Binder edits against a PB1 domain-containing protein from Rhododendron griersonianum

Target sequence: MSTTPRKLMCFCYSGGERMANADGSLGKYMGGVSEATVIEDGISFEELVVKICSRMDMSPDGKSLFYSTSKDKSKHLHMRDVDGVSMMFYLNEDEVDIFVEEETLANTPKECNISSSDTILKRLLF

Starting minibinder sequence: MRRILRDFRDLVAFLKEIYRREAGRDPNAEEKLYELFERIIPATIHRIERKIKRERRRRRALRELRRAIEEQARLIRRLIEEVRNQ

Predicted structure:
């Protein structure tokens, strides 16, 4: 078999939101902008974020990536490292929807995450 | 422009690869091809529109830079005249 890496056609979305279906599951993306690009298996997470954000004219800082799966387009799976990228390629055959979102306020470095880590460390020490 | 056209052609080429594989395997291969192609079109148009917007901003910035340099040149000439009059 060829050593040519697998490809995915990525449809990238930002600036809008996914609509809820009648059963509460996530549906189609409404509003915002869309882009399309081809990615090859073996791309690092950092390279993927930069590629997508560059194509969409946005900074990669403070962005989170989510994707759907071929089996269930309602999925909204968080991709945050090389294992996440590998899983995306495993779960999807030819195309994938990728959603670019701002990090939530719970993920801001000044409040929730820093406080939670500091609190956990203090409990362990005392 | 040439990069956008090349990237569009690469998307279409990959779509053709998908179709060649699926045509003997999936009776809905043509519908899949059409659906993906119709998603590529607005993505490419949005990219063209953003490129036009970026070029307009660049042209404006260059005109502003030119004006700033011309203003500095006037200030320097004025300083030279003040020195000569001493």
């Amino acid at each position: 078999m060829s050593t040519t890496p697998r490809k995915l056609m990525c449809f990238c979305y930002s600036g809008g939101e996914r609509m809820a279906n009648a059963d509460g599951s996530l549906g189609k993306y409404m509003g915002g902008v869309s882009e399309a690009t081809v990615i090859e298996d073996g791309i690092s997470f950092e390279e993927l974020v930069v590629k997508i954000c560059s194509r969409m004219d946005m900074s990669p800082d403070g962005k989170s990536l989510f994707y759907s799966t071929s089996k269930d387009k309602s999925k909204h799976l968080h991709m945050r490292d090389v294992d996440g990228v590998s899983m995306m390629f495993y779960l999807n055959e030819d195309e994938v929807d990728i959603f670019v979102e701002e990090e939530t306020l719970a993920n801001t470095p000044k409040e929730c995450n820093i406080s939670s880590s500091d609190t956990i460390l203090k409990r362990l020490l005392f | 422009m040439r990069r956008i056209l090349r990237d569009f052609r690469d998307l279409v080429a990959f779509l053709k690869e998908i179709y060649r594989r699926e045509a003997g395997r999936d009776p809905n291969a043509e519908e899949k091809l059409y659906e993906l192609f119709e998603r590529i079109i607005p993505a490419t148009i949005h990219r063209i529109e953003r490129k036009i917007k970026r070029e307009r901003r660049r042209r404006r910035a260059l005109r502003e830079l030119r004006r700033a340099i011309e203003e500095q040149a006037r200030l320097i000439r004025r300083l030279i005249e003040e020195v000569r009059n001493q």

All structures and binding outcomes described here were predicted by a model, and none was measured experimentally.

The first mutant combined Leu11Asn and His46Ser, and it ranked better than the starting design. Binder Leu11 had packed against target Met9, Ala36, Thr37 and Val38. Asparagine kept the Met9 contact and hydrogen-bonded to the Ala36 backbone, a polar interaction that leucine's side chain cannot make. Binder Ser46 only grazed target Ser34, whose backbone the histidine had hydrogen-bonded. Neither edit could be credited alone, and both were carried into the parent sequence.

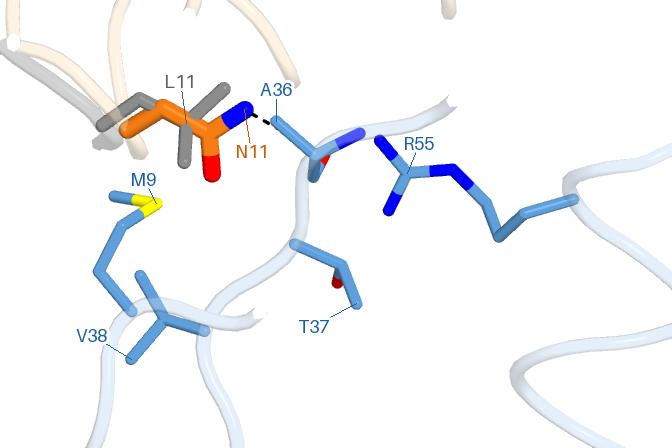
Leu11Asn beside target Met9, Ala36, Thr37, Val38 and Arg55, with the old side chain in gray, the new one in orange and target residues in blue. Each close-up shows one of several predicted models, with close polar atoms joined by dashes; the text goes by what most predictions agree on, which may be fewer bonds.

Glu22Arg with Pro42Ala gave a predicted gain. Binder Glu22 had lain near the like-charged target Glu93, whereas arginine formed a salt bridge with target Asp94. Replacing repulsion with attraction at this acidic loop was a plausible cause. Position 42 stayed at the fringe of target Ser34, although removing a proline may have steadied the binder's second helix, where Ser46 and Arg50 gained hydrogen bonds to the Ser34 backbone. Both edits joined the parent sequence.

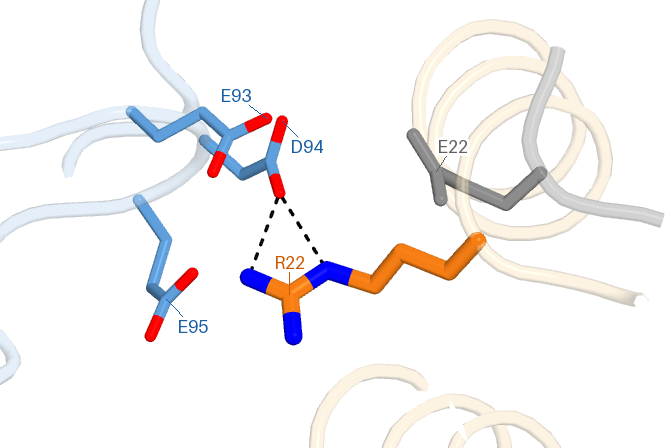
Glu22Arg with target Glu93, Asp94 and Glu95.

The calculation disfavored the mutant carrying Ala43Leu and Arg47Asp. Leucine extended the binder's packing from target Glu35 and Ala36 to Phe11 and Ser34, but aspartate put a negative charge beside target Glu35, where arginine had made a salt bridge. Binder Asn11, Ser46 and Arg50 also lost hydrogen bonds to the target backbone at Ala36 and Ser34. Crowding, repulsion or both may have been responsible, and the pair was discarded.

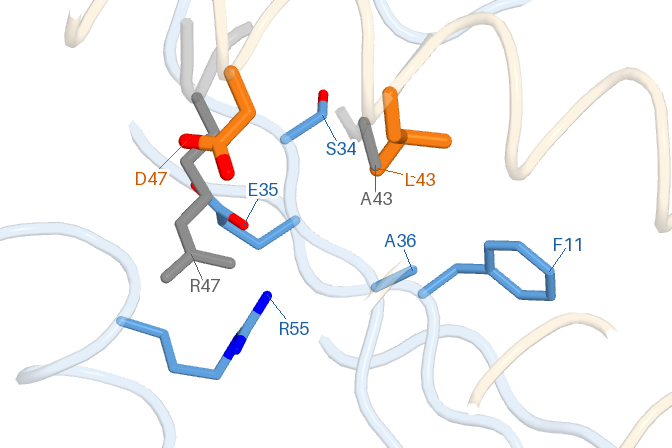
Ala43Leu and Arg47Asp with target Phe11, Ser34, Glu35, Ala36 and Arg55.

With Glu64Gln, predicted binding was much stronger. This position in the binder's third helix had no steady target contact before or after, so direct contacts did not explain the result. Elsewhere, binder Leu15 came to pack on target Met9, binder Arg22 added a salt bridge to target Glu93, and binder Lys51 replaced Arg54 as a partner of target Asp57. Removing the charge may have acted indirectly, and the edit was retained in the parent sequence.

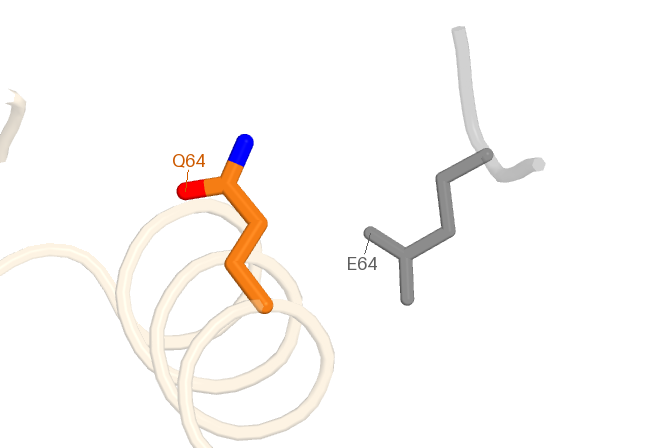
Glu64Gln, with the old binder laid onto the new pose and no target residue near enough to draw.

Asn11Gln together with Tyr34Trp produced a large predicted loss. Glutamine preserved the packing on target Met9 and the hydrogen bond to the target Ala36 backbone, while binder position 34 made no steady target contact with either ring. The contacts of binder Leu15 with target Met9 and binder Lys51 with target Asp57 disappeared. The longer amide or the larger ring may have shifted the fit, and neither was kept.

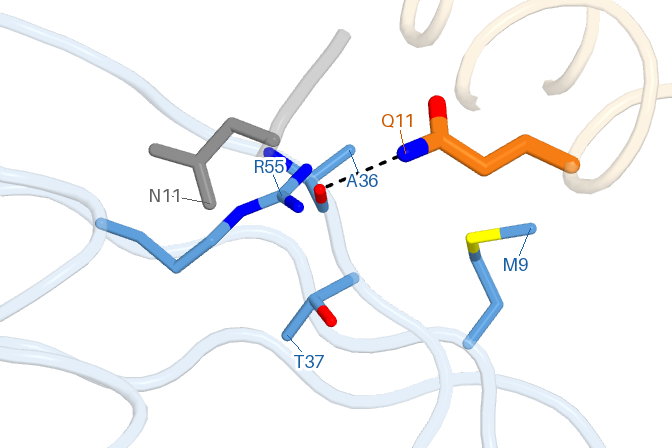
Asn11Gln with target Met9, Ala36, Thr37 and Arg55, the old binder laid onto the new pose.

The Arg25Asn mutant ranked about level with the parent sequence. It gave up a salt bridge from the binder's loop to target Glu93, while binder Lys32 gained packing and a salt bridge with target Asp94. The loop's bridge thus appeared dispensable, perhaps because other basic residues served the same acidic patch. The parent sequence kept Arg25.

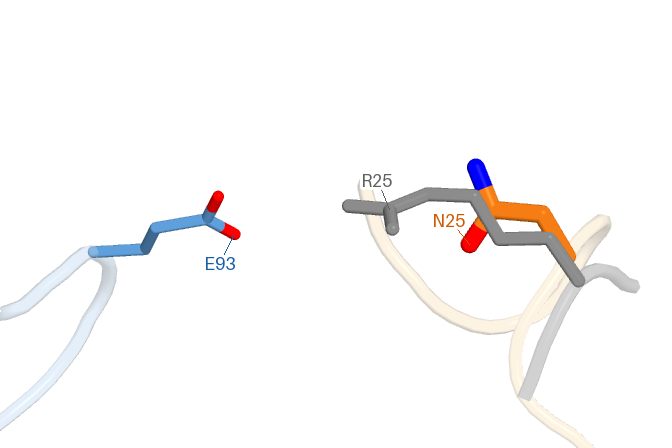
Arg25Asn with target Glu93.

Arg47Trp was strongly disfavored by the calculation. Binder Arg47 had packed against target Glu35 and formed a salt bridge with it, despite lying near the positive target Arg55. Tryptophan packed on Arg55 instead, and binder Leu15 lost its contact with target Met9. The pairing with target Glu35 seemed to matter more than relief from the like charge, consistent with the earlier mutant containing Asp47, so arginine stayed.

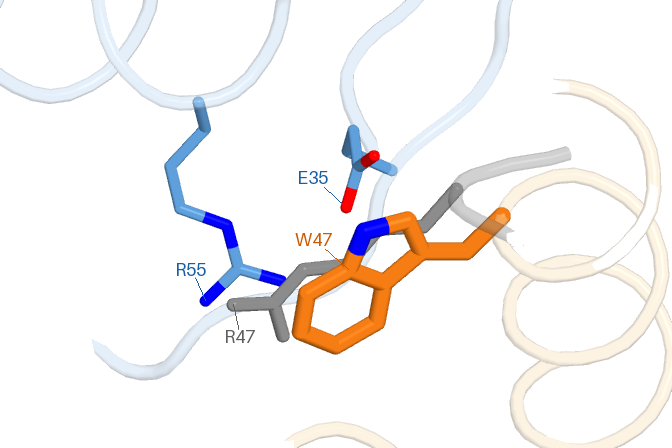
Arg47Trp with target Glu35 and Arg55.

Predicted binding weakened with Ser46Tyr. Serine had hydrogen-bonded to the target Ser34 backbone, whereas tyrosine reached the backbone of target Gly32 and packed on Val33. Binder Arg50 lost its own contacts with Val33 and the Ser34 backbone, and binder Ala43 lost its packing on target Ala36. The ring appeared to make its contacts at its neighbors' expense, and it was not adopted.

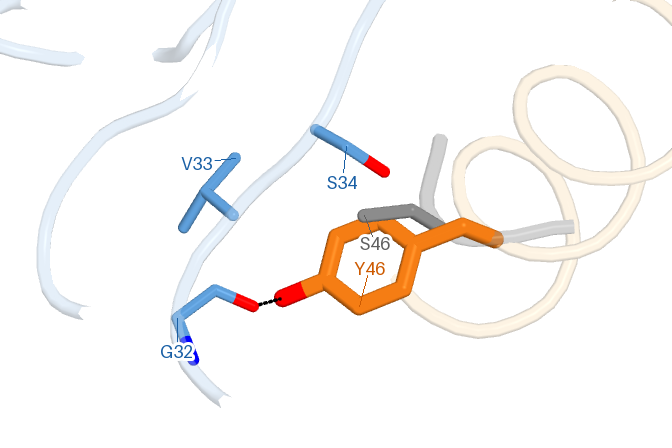
Ser46Tyr with target Gly32, Val33 and Ser34.

A mutant pairing Arg25Val with Arg39Trp ranked far worse. Binder Arg39 had packed on target Phe11, hydrogen-bonded to Tyr13 and formed a salt bridge with Asp97, although it lay near the like-charged Lys73. Tryptophan packed on target Phe11 and Lys28 but lost those polar links, and valine lost the bridge to target Glu93. Since Arg25Asn had been tolerated, position 39 was the likelier cause, though an effect of valine on the loop could not be excluded. Both edits were dropped.

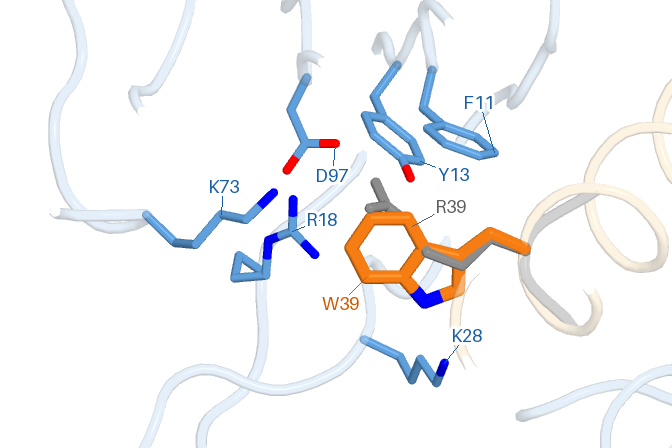
Arg39Trp with target Phe11, Tyr13, Arg18, Lys28, Lys73 and Asp97, the old binder laid onto the new pose.

Combining Phe14Leu with Arg25Val led to much weaker predicted binding. Leucine touched the same target residues as binder Phe14, namely Lys7, Leu8, Met9 and Val38, but may have covered this largely hydrophobic strand surface less fully. Valine again made no steady target contact, and binder Leu15, Ser46 and Lys51 lost their links to target Met9, Ser34 and Asp57, respectively. The two edits were not separated, and the parent sequence was unchanged.

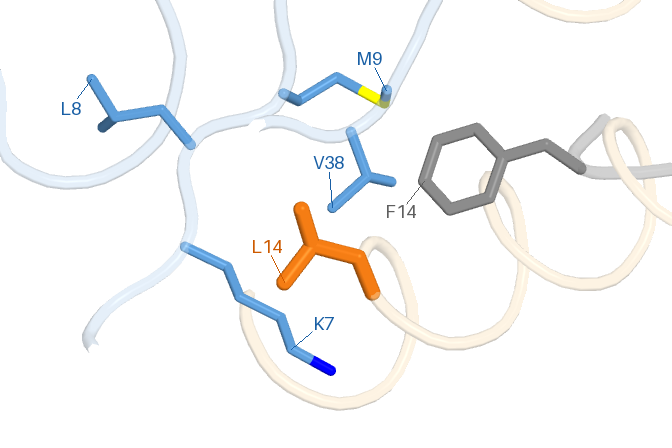
Phe14Leu with target Lys7, Leu8, Met9 and Val38, the old binder laid onto the new pose.

Asp7Asn resulted in a predicted loss. The binder's aspartate had formed a salt bridge with target Arg55, while the similarly sized, neutral asparagine hydrogen-bonded to Arg55 and the target Ala36 backbone. Binder Arg47 and Arg50 also stopped packing on target Glu35, and binder Leu15 left target Met9. Hydrogen bonds apparently could not replace the charge pair, and Asp7 was kept.

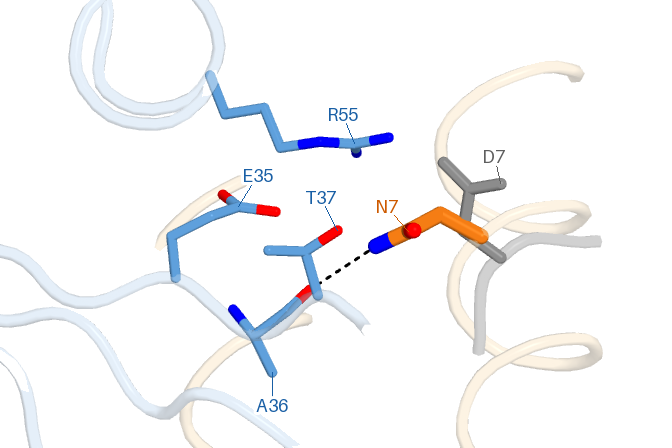
Asp7Asn with target Glu35, Ala36, Thr37 and Arg55.

The calculation strongly disfavored Leu15Gln with Arg39Ile. The model could not place this mutant on the target with confidence, so its contacts could not be interpreted. Chemically, the edits removed a hydrophobic binder side chain from target Met9 and an arginine that had engaged target Phe11, Tyr13 and Asp97. Either could have mattered, and neither was carried forward.

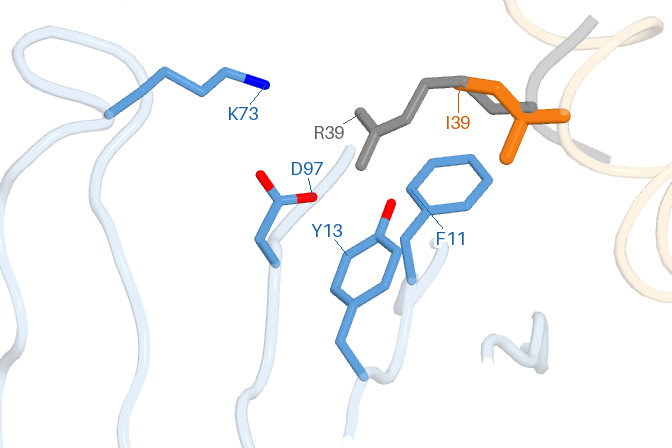
Arg39Ile with target Phe11, Tyr13, Lys73 and Asp97.

The binder edit Glu35Arg ranked far below the parent sequence. The glutamate had made no steady target contact, and arginine only brushed target Glu95. Elsewhere, binder Lys32 gained a salt bridge to target Asp94, while binder Leu15, Arg50 and Lys51 lost contacts with target Met9, Glu35 and Asp57, respectively. Local contacts did not account for the size of the change, but added positive charge was evidently not helpful everywhere. The edit was rejected.

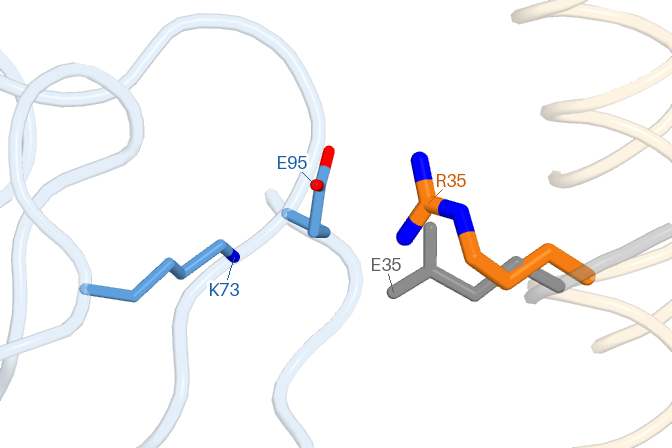
Binder Glu35Arg with target Lys73 and Glu95.

Leu36Trp left predicted binding essentially unchanged. Both binder side chains packed on target Phe11 and Glu95, although the mutant lacked the salt bridge from binder Lys32 to Glu95. The site appeared to have room for a larger hydrophobic group without rewarding it, and leucine remained.

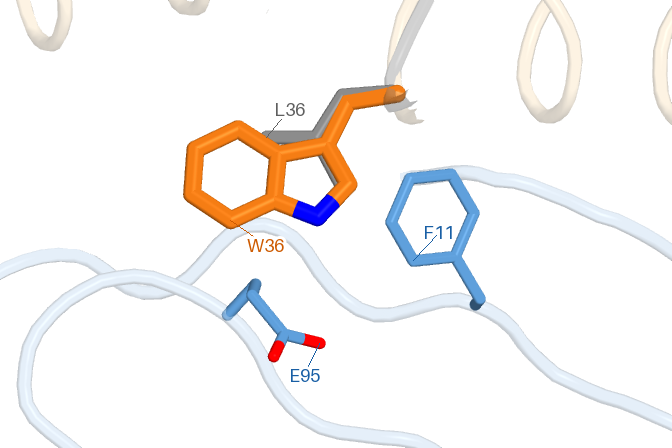
Leu36Trp with target Phe11 and Glu95, the old binder laid onto the new pose.

A large predicted loss followed Lys32Asn. Binder Lys32 had formed a salt bridge with target Glu95, and the shorter, neutral asparagine made no steady contact. The bridges from binder Arg22 to target Glu93 and binder Lys51 to target Asp57 vanished too, as did binder Leu15's packing on target Met9. Because the Leu36Trp mutant had tolerated losing the Glu95 bridge, lysine's value may have lain in its general charge near the acidic patch or in its support of the helix. Lys32 was retained.

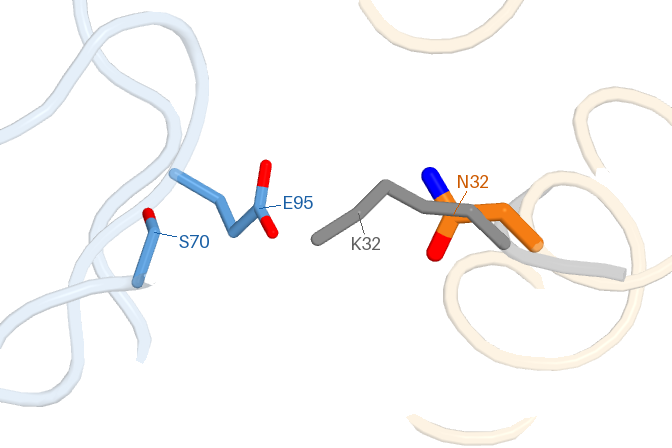
Lys32Asn with target Ser70 and Glu95.

The mutant with Asn11Gln and Ala43Leu ranked much worse. Glutamine again kept the hydrogen bond to the target Ala36 backbone, and leucine reached target Phe11 and Ser34 while leaving target Glu35. Binder Leu15, Leu36 and Ile40 lost packing on target Met9, Glu95 and Phe11, respectively. Extra bulk at one or both positions may have held the helices away from the target strands, and the pair was set aside.

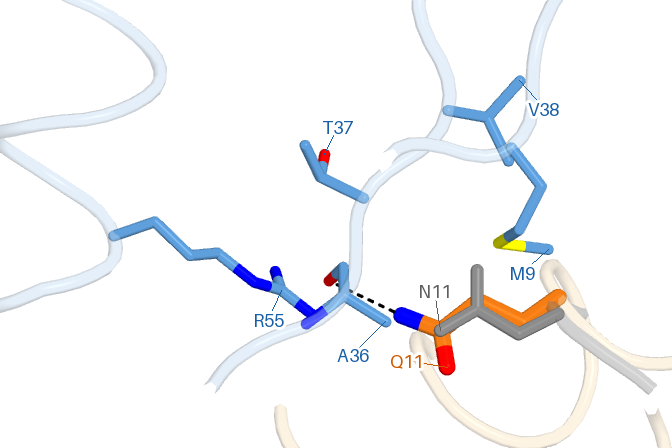
Asn11Gln with target Met9, Ala36, Thr37, Val38 and Arg55.

Asn11Leu with Ser46Asn was disfavored by the calculation. The restored binder leucine packed on target Ala36 and Thr37 but lacked asparagine's backbone hydrogen bond and Met9 contact. Binder Asn46 hydrogen-bonded to the backbones of target Gly32 and Ser34 and packed on Val33 and Ser34, yet binder Ala43 lost its contact with target Ala36, as it had with Tyr46. The result fitted a preference for Asn11 and a small residue at 46 without isolating either, and the parent sequence stood.

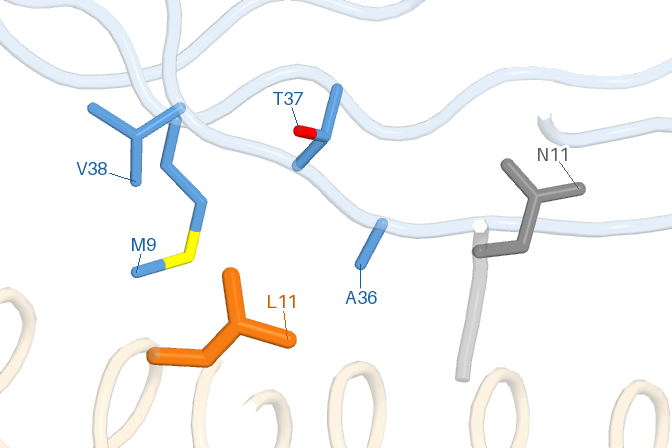
Asn11Leu with target Met9, Ala36, Thr37 and Val38, the old binder laid onto the new pose.

For Ala43Ile with Lys51Glu, predicted binding was far weaker. Isoleucine added packing on target Phe11 and Ser34, but binder Ser46 and Arg50 lost their hydrogen bonds to the Ser34 backbone, as in the mutant with Leu43 and Asp47. Glutamate abolished the salt bridge from binder position 51 to target Asp57, although binder Arg54 took up that partner. Crowding and charge reversal were both plausible causes, and neither edit was kept.

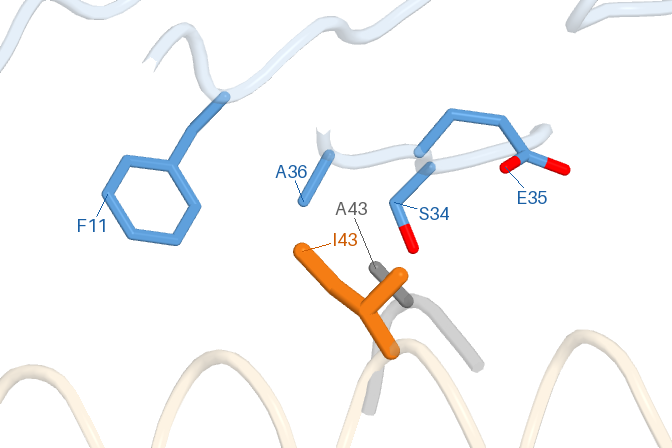
Ala43Ile with target Phe11, Ser34, Glu35 and Ala36.

The best design overall carried Leu11Asn, Glu22Arg, Pro42Ala, His46Ser and Glu64Gln. It ranked far better than the starting design, and its interface was predicted with confidence.

Final sequence: MRRILRDFRDNVAFLKEIYRRRAGRDPNAEEKLYELFERIIAATISRIERKIKRERRRRRALRQLRRAIEEQARLIRRLIEEVRNQ

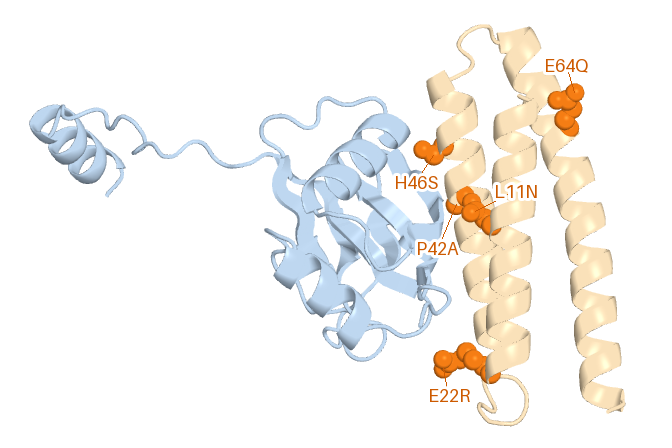
The whole final complex, with the target in pale blue, the binder in pale orange and the side chains that differ from the start as orange spheres.

The predictions favored a binder that covered the target's strands with hydrophobic side chains. Binder Phe14, Leu15 and Ile40 packed around target Met9, and binder Leu36, Arg39 and Ile40 around target Phe11, with tryptophan also tolerated at 36. Along target Ser34 to Ala36, the favored design had compact residues: Asn11 and Ser46 for backbone hydrogen bonds, and alanine at 43. Every mutant that enlarged these residues ranked worse, although only Ser46Tyr did so as a single edit.

Around this core, the predictions favored matched charges. Binder Arg21, Arg22 and Lys32 faced target Glu93 to Glu95, Arg39 paired with target Asp97, and Arg47, Arg50 and Lys51 served target Glu35 and Asp57, while binder Asp7 paired with target Arg55. Single edits supported keeping Asp7, Lys32 and Arg47, whereas Arg25 could give way to asparagine. Away from direct contact, glutamine was favored at binder position 64 and arginine disfavored at binder position 35. The changes to avoid, by these predictions, were acidic residues facing the target's acidic patches, removal of the charges at 7, 32, 47 and probably 39, and bulk that added contacts of its own while displacing those of its neighbors.